Side-chain replacements in a minibinder against a carboxymuconolactone decarboxylase-like protein

The binder covers a mostly helical surface of its target, a bacterial carboxymuconolactone decarboxylase-like domain-containing protein. This surface includes a strip of nonpolar side chains and threonines, a basic patch, a site mixing aromatic and acidic residues, and loops at both ends of the chain. The minibinder has 71 residues and meets the target with two helices and adjoining loops. All structures and changes in binding described here are computational predictions, not experimental observations.

Target sequence: MRMNYQAAAPDVMTAMIGLETYLARQSRREDGVDKPLMELVKIRVSQINGCAYCLDMHTKDARALGETEQRIYALSAWRETPFFTDRERAALTWAEANTLLPQGVSQQLFEEVREYFSEAQLANLTLAIATINAWNRFGVSFAPVPGSYQPG

Starting binder: GDKEIKNIIYIIAKRLAKQIADAGDPDAEDDLLDLREILLKFSLYGQNPKYLNLFYSLLKKFYEEERKAQQ

The predicted pose of the binder on its target:
Amino acid sequence: MRMNYQAAAPDVMTAMIGLETYLARQSRREDGVDKPLMELVKIRVSQINGCAYCLDMHTKDARALGETEQRIYALSAWRETPFFTDRERAALTWAEANTLLPQGVSQQLFEEVREYFSEAQLANLTLAIATINAWNRFGVSFAPVPGSYQPG
Amino acid sequence: GDKEIKNIIYIIAKRLAKQIADAGDPDAEDDLLDLREILLKFSLYGQNPKYLNLFYSLLKKFYEEERKAQQ
């Protein structure tokens, strides 16, 4: 680990956990963005950003929620597979666009994704994407050692 | 070491308990259980049962104190 950021600035954790608490609460709603979909998105974003700590954690969490190994193995090439539903593909496209943000988010993409997510769901999905992107910065910048996490 | 870790847990538990109490969520026990799971994942110390158990006990204690102070 390059630096223990949680010791250096504990309120970073308070802020980040506030976002996670909200996302957990909304995932319990019937009309919320569910945890399995959020884990799929978190893995994909972590692949793009190269966060090993987040990949170790979220692949384990996805497996604990019933995700298959084959879908995880193919996720970095998801466009070339029949393994993902249209709703999952919409979430993955949205996640990629909001991670590679300088490439932009088109009106056409927004309209396509809106076919599968209500306005509230899309706002919450976007928050989940922003939140994992923030975690990825801590994982890449301060390099905590992956592997010890176990879902519990 | 151990003293520094416990101080970090104290600070975080106090702040999060206040956030839950201020929110006035009728399902606060579910929020406290979510926080335990979130800290297991995202705290660099949460995989140590000693520290996770301490954190959860402080969360509950500070939440009850905040609830009483708000009545």

Each trial alters the binder and is compared with the reference, the best design up to that point.

Trial 1. I8K, D34Y and F42L are made in the starting binder, where Ile8 rests on target Ala7 and Pro10, Asp34 pairs with target Arg28, and Phe42 sits against target Glu20, Met57, His58 and Trp135. The set is strongly disfavored by the calculation, and no reliable complex emerges. Lost nonpolar packing or the lost salt bridge could be responsible.

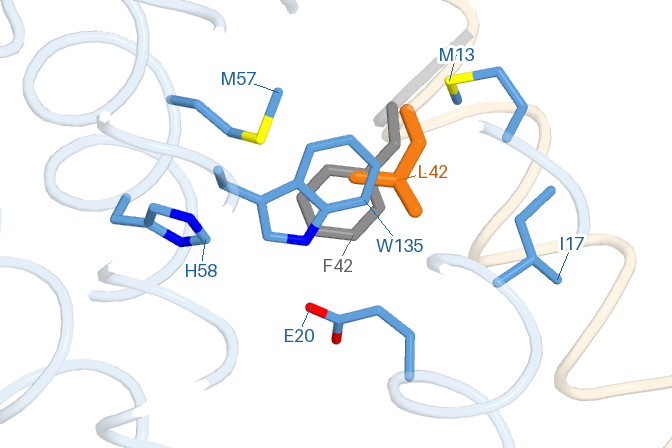
F42L is shown near target Glu20, Met57, His58 and Trp135, with the old side chain gray, the new one orange and target residues blue. Throughout, dashed lines are the polar contacts of just the one model drawn; a bond that most other predictions lack is treated as absent in the text.

Trial 2. I8K is combined with D25N and K41E. Binder Asp25 forms a salt bridge with target Arg25, while Lys41 forms one with target Asp61 and lies along Met57 and Tyr149. The calculation strongly disfavors the variant and leaves its placement uncertain. Putting an acid opposite Asp61 is a plausible cause, though it is not tested alone.

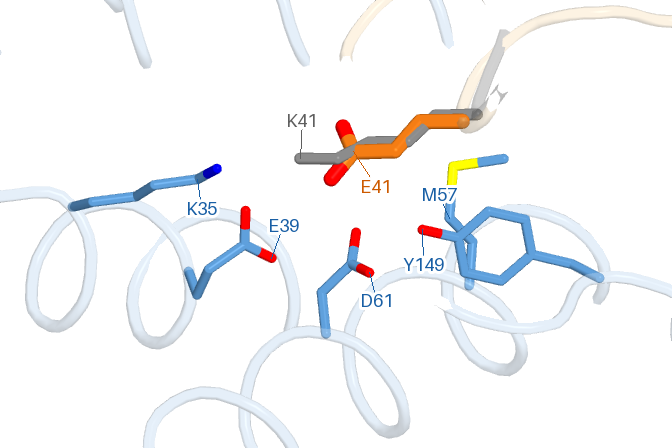
K41E is shown with target Glu39, Met57, Asp61 and Tyr149.

Trial 3. D25Y, D34E and Q47W replace the acids paired with target Arg25 and Arg28, and a glutamine hydrogen-bonded to the backbone of target Gln150. This combination is disfavored. Without a dependable structure, disruption of those polar contacts is only a possible explanation.

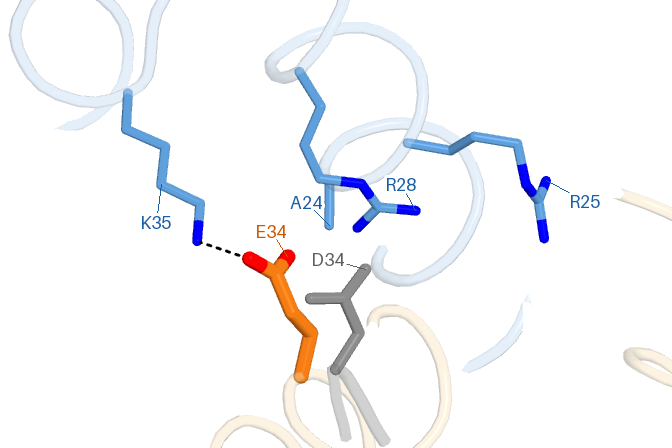
D34E is shown with target Ala24, Arg25, Arg28 and Lys35.

Trial 4. L16N replaces a first-helix leucine lying against target Thr14 and Ile17. The calculation favors it, and it becomes the reference. Asn16 only grazes Ile17, but binder Ile12 now packs against that residue. The smaller side chain may let the helix settle differently.

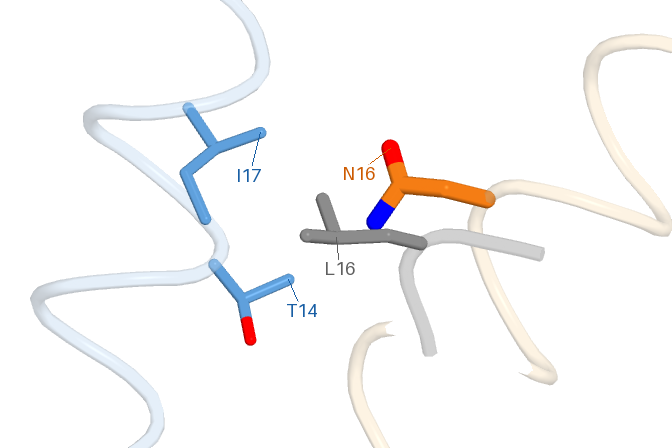
L16N is shown with target Thr14 and Ile17.

Trial 5. I8F, I12V and R15Y alter the first helix, whose isoleucines touch target Pro10 and Ile17 and whose arginine pairs with target Asp11. The result is disfavored. Phe8 reaches target Gln6, Pro10 and Met13, while Val12 and Tyr15 meet target Thr14. The new packing apparently fails to make up for the lost salt bridge and Ile17 contact.

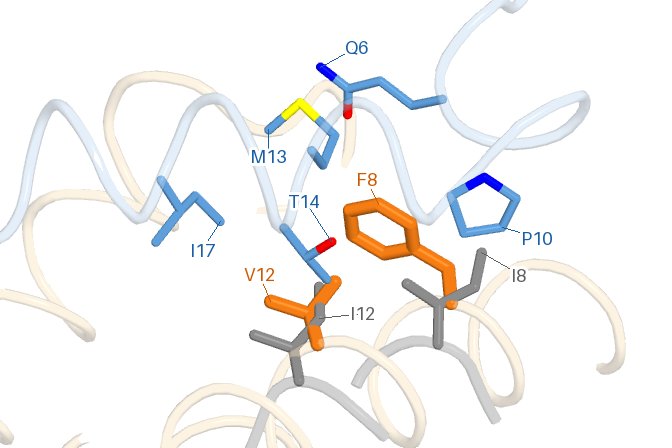
I8F and I12V are shown with target Gln6, Pro10, Met13, Thr14 and Ile17.

Trial 6. R15L, E37H and L40I replace the salt-bridge partners of target Asp11 and Lys35, and a leucine skimming the target's tail, Tyr149 to Gln150 and on to Gly152. Together they are strongly disfavored. The binder cannot be placed with confidence, perhaps because both charge pairs are removed.

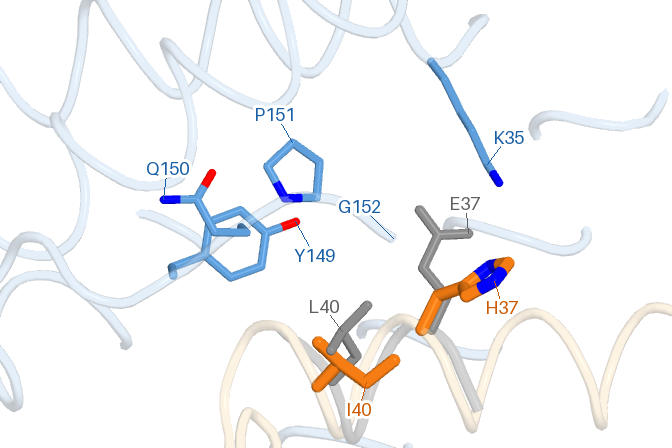
L40I and E37H are shown with target Lys35 and Tyr149 through Gly152.

Trial 7. D34E alone lengthens the second-helix acid that contacts target Ala24 and Arg28. It is disfavored by the calculation. Glu34 keeps those contacts and adds a salt bridge to target Lys35, but binder Glu37 loses Lys35 and binder Asp30 loses Arg28. The longer acid seems to compete with its neighbors.

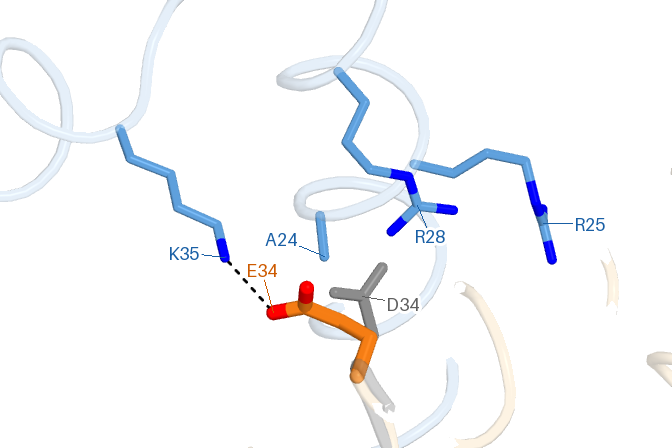
D34E is shown beside target Ala24, Arg28 and Lys35.

Trial 8. L40I alone changes the leucine in light contact with the target's tail. The calculation disfavors it. Ile40 still brushes target Tyr149 and Gln150 but no longer Pro151 or Gly152. Branching next to the backbone shortens its reach and suits a helix less well, and either effect may matter.

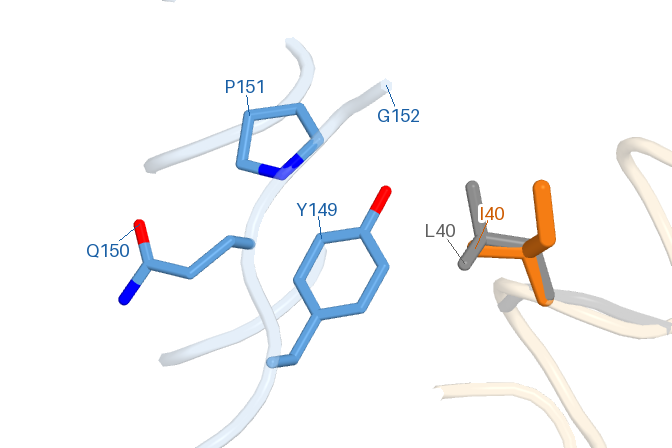
L40I is shown with target Tyr149, Gln150, Pro151 and Gly152.

Trial 9. R15A, K41E and S43D replace the partners of target Asp11 and Asp61, and a loop serine close to target Gln6, Met13 and Tyr53. The variant is strongly disfavored and yields no trustworthy arrangement. Each replacement makes the binder more negative, which probably suits the target's acidic residues poorly.

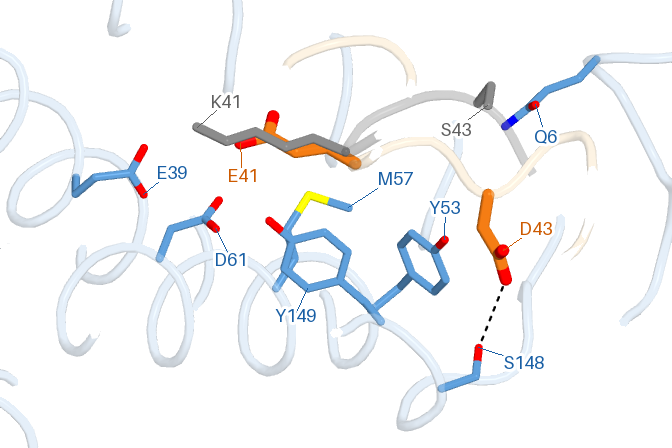
K41E and S43D are shown with target Gln6, Glu39, Tyr53 and Asp61.

Trial 10. F42Y, L44K and Y45H span the end of the second helix and the next loop. Phe42 and Leu44 make backbone hydrogen bonds to target Gln6, which Tyr45 lightly touches. The calculation disfavors the set. With the geometry unresolved, the cost cannot be assigned to any one replacement.

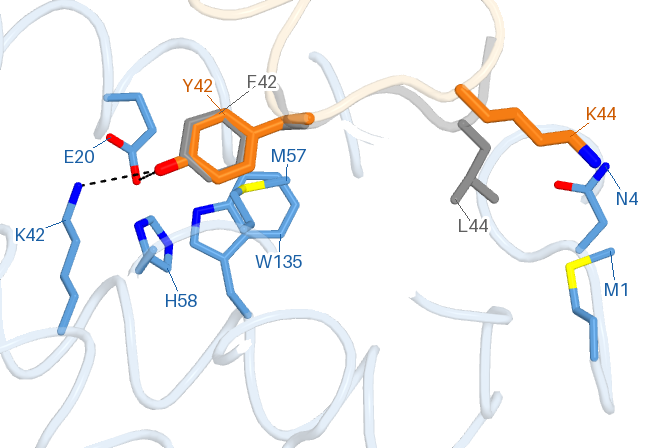
F42Y and L44K are shown with target Met1, Asn4, Glu20, His58 and Trp135.

Trial 11. L40R puts a long, basic side chain in place of the leucine beside the target's tail. The calculation is essentially indifferent, so the reference stands. Arg40 hydrogen-bonds to target Tyr149 and the Gln150 backbone, but binder Glu37 loses its salt bridge to target Lys35. Gain and loss may cancel.

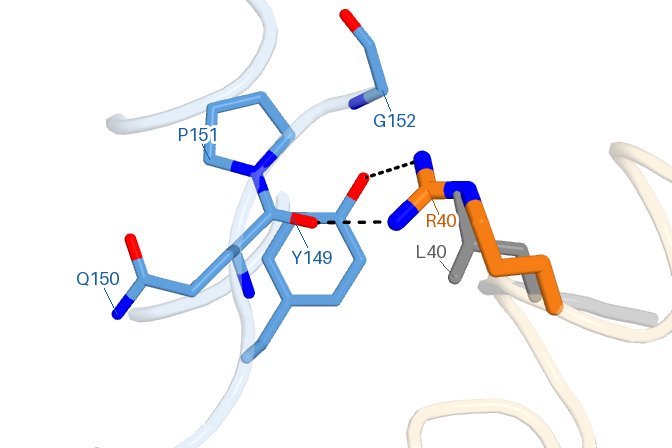
L40R is shown with target Tyr149 through Gly152.

Trial 12. L40R is joined by F42Y and L44F, where Phe42 lies against target Glu20, Met57, His58 and Trp135, and Leu44 against target Gln6. The calculation favors this variant, and all three replacements enter the reference. Tyr42 retains the ring's packing and adds a hydrogen bond to Glu20, Phe44 spreads across target Met1, Asn4, Tyr5, Gln6, Tyr53 and Pro144, and Arg40 bonds to the target Gln150 backbone. Since L40R was neutral alone, the aromatic replacements are the likelier contributors, although neither is isolated.

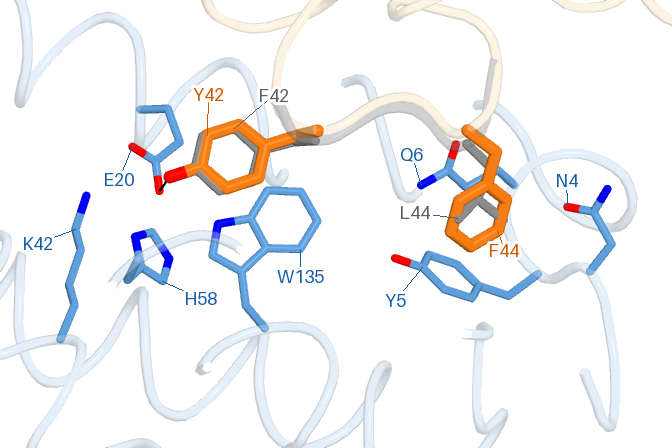
F42Y and L44F are shown with target Asn4, Tyr5, Gln6, Glu20 and Trp135.

Trial 13. R15L, D34L and R40P replace the polar partners of target Asp11, Arg28 and Gln150. They are strongly disfavored by the calculation. Leu34 lies on target Ala24 and Arg25, Leu15 and Pro40 make only marginal contact, and binder Asp31 also loses Arg28. Missing salt bridges and a proline within a helix are both likely costs.

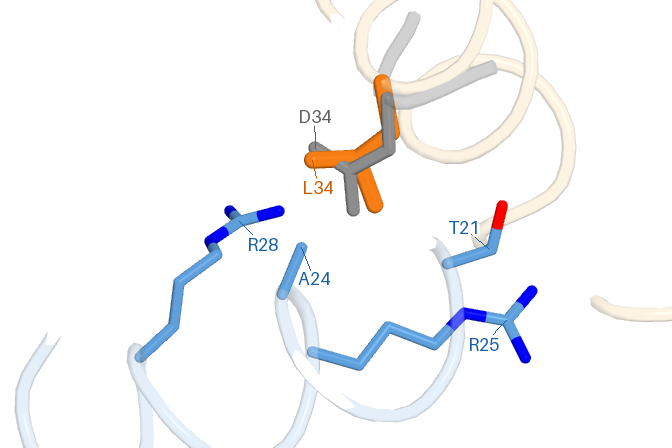
D34L is shown with target Thr21, Ala24, Arg25 and Arg28.

Trial 14. L35T replaces a second-helix leucine that scarcely reaches target Ile17 and Thr21. Strongly favored by the calculation, it is carried forward. Thr35 hydrogen-bonds to Thr21, and binder Asn16 now rests against target Thr14 and Ile17 and bonds to the Thr14 backbone. A small polar residue appears to let both helices fit more closely.

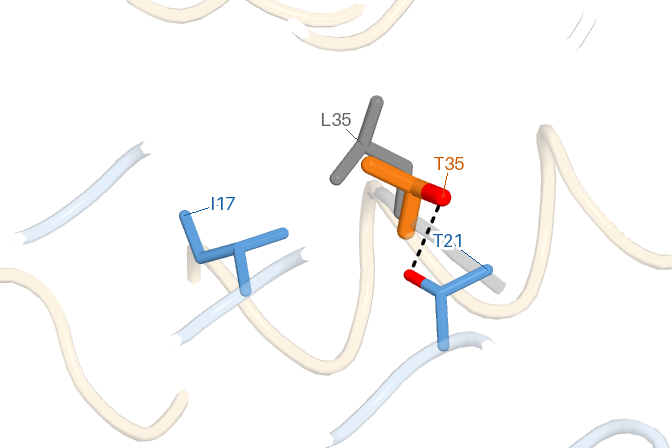
L35T is shown with target Ile17 and Thr21.

Trial 15. I12W, R15Y and Y45S change the residues contacting target Met13, Asp11 and Asn4, respectively. The calculation strongly disfavors them. Trp12 keeps Met13 and bonds to the target Pro10 backbone, but the Asp11 salt bridge and Asn4 hydrogen bond disappear, and binder Asn16 loses target Thr14. Added bulk may displace the first helix, compounding the polar losses.

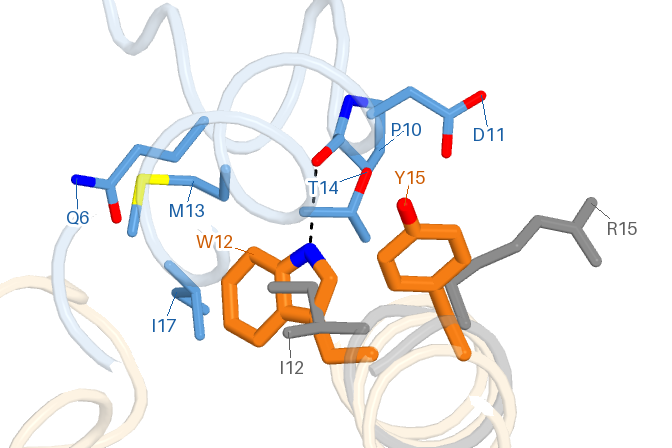
I12W and R15Y are shown with target Pro10, Asp11, Met13 and Thr14.

Trial 16. D30Q neutralizes an aspartate resting against target Arg28. It is neither favored nor disfavored, and is not retained. Gln30 makes the same contact, suggesting that charge matters little at this position.

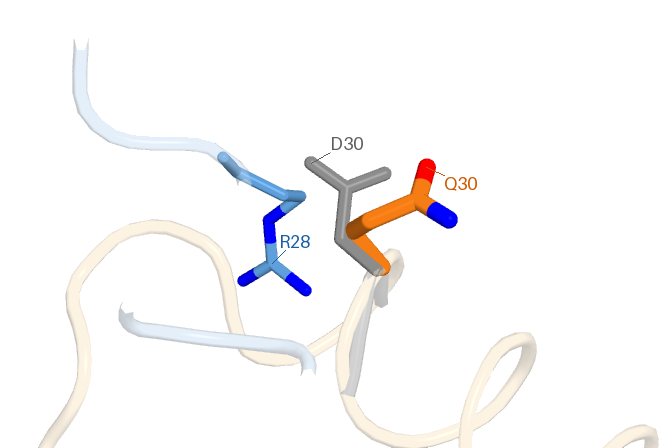
D30Q is shown with target Arg28.

Trial 17. D30Q returns with E37Q and L39F. In the reference, Glu37 lightly touches target Tyr149 and Gly152, and Leu39 brushes target Ile17. The combination is favored and becomes the reference. Gln37 hydrogen-bonds to the Gly152 backbone, binder Arg40 exchanges a bond to Tyr149 for contact with Gly152, and Gln30 and Phe39 keep the old contacts. A better fit to the tail may explain the gain, but a contribution from Phe39 cannot be excluded.

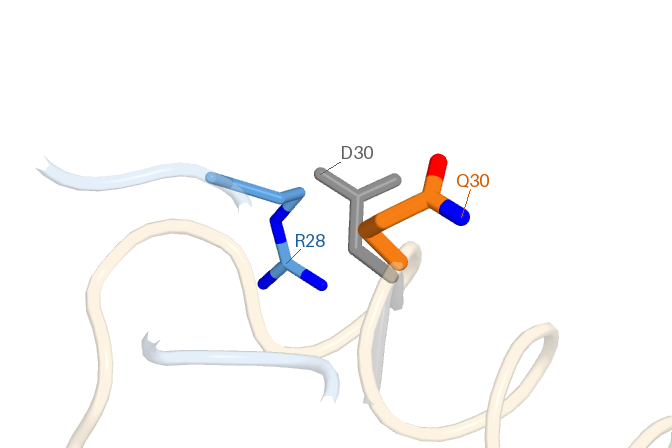
D30Q is shown beside target Arg28.

Trial 18. I12R introduces a charge where isoleucine lies against target Met13. The calculation strongly disfavors the replacement. Arg12 still meets Met13, but binder Ile8 loses target Ala7, binder Ile11 loses target Pro10, and binder Asn16 loses its bond to target Thr14. The long side chain probably unseats the first helix.

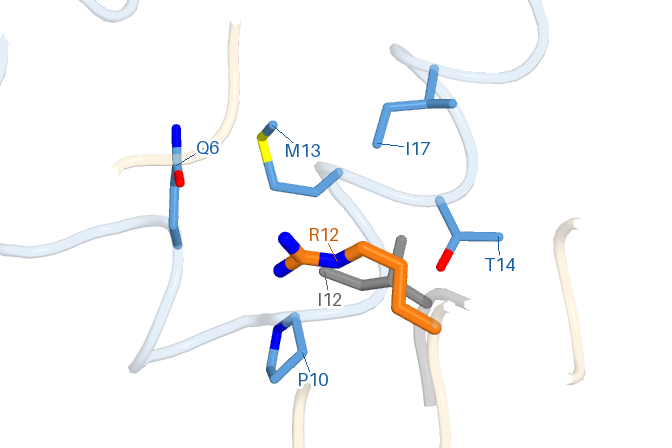
I12R is shown with target Pro10, Met13, Thr14 and Ile17.

Trial 19. I11V, I38A and R40V shorten side chains that touch target Pro10, the target helix at Ile17, Glu20 and Thr21, and the target's tail, respectively. This variant is disfavored. Val11 leaves Pro10, Ala38 keeps only Ile17, and neither Val40 nor binder Gln37 hydrogen-bonds to the tail. Thinner contact across these sites is the likely cause.

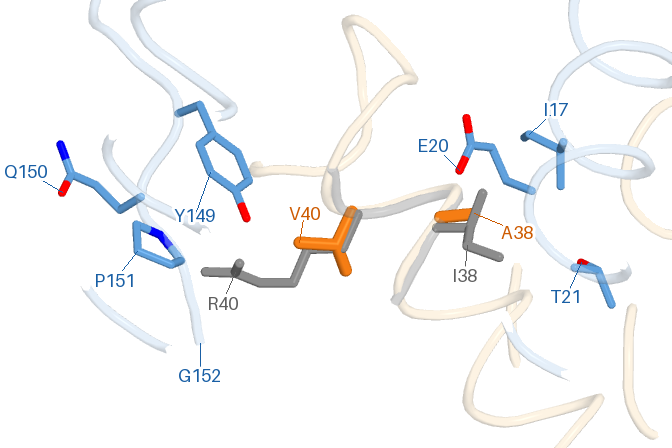
I38A and R40V are shown with target Ile17, Glu20, Thr21 and Tyr149 through Gly152.

The best design overall comes from trial 17 and carries L16N, D30Q, L35T, E37Q, L39F, L40R, F42Y and L44F. The calculation strongly favors it over the start and predicts its interface with confidence.

Final binder: GDKEIKNIIYIIAKRNAKQIADAGDPDAEQDLLDTRQIFRKYSFYGQNPKYLNLFYSLLKKFYEEERKAQQ

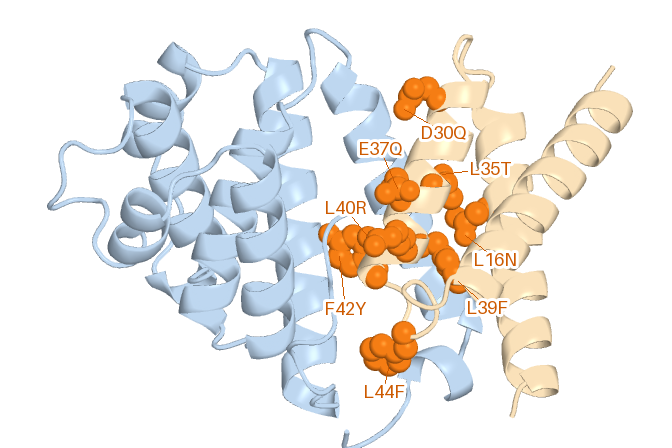
The final complex is shown with the target pale blue, the binder pale orange and side chains that differ from the start as orange spheres.

Against the target helix bearing Thr14, Ile17 and Thr21, the predictions favor small polar residues, binder Asn16 and Thr35, over leucine. Each is supported by a single replacement. Around them, the preferred design keeps compact nonpolar isoleucines at binder positions 8, 11, 12 and 38. It also places binder Tyr42 against target Glu20 and Trp135, binder Phe44 against the target's N-terminal segment, and the hydrogen-bond donors Gln37 and Arg40 beside the target's tail, although these were favored only in groups.

The predictions also favor keeping complementary charges: binder Arg15 opposite target Asp11, binder Lys41 opposite target Asp61, and binder aspartates 25, 31 and 34 at the basic patch around target Arg25 and Arg28. They argue directly against arginine at binder position 12, glutamate at 34 and isoleucine at 40. Combined replacements add less certain warnings against removing Arg15, reversing the charge of Lys41, shrinking Ile38 or putting proline in the second helix.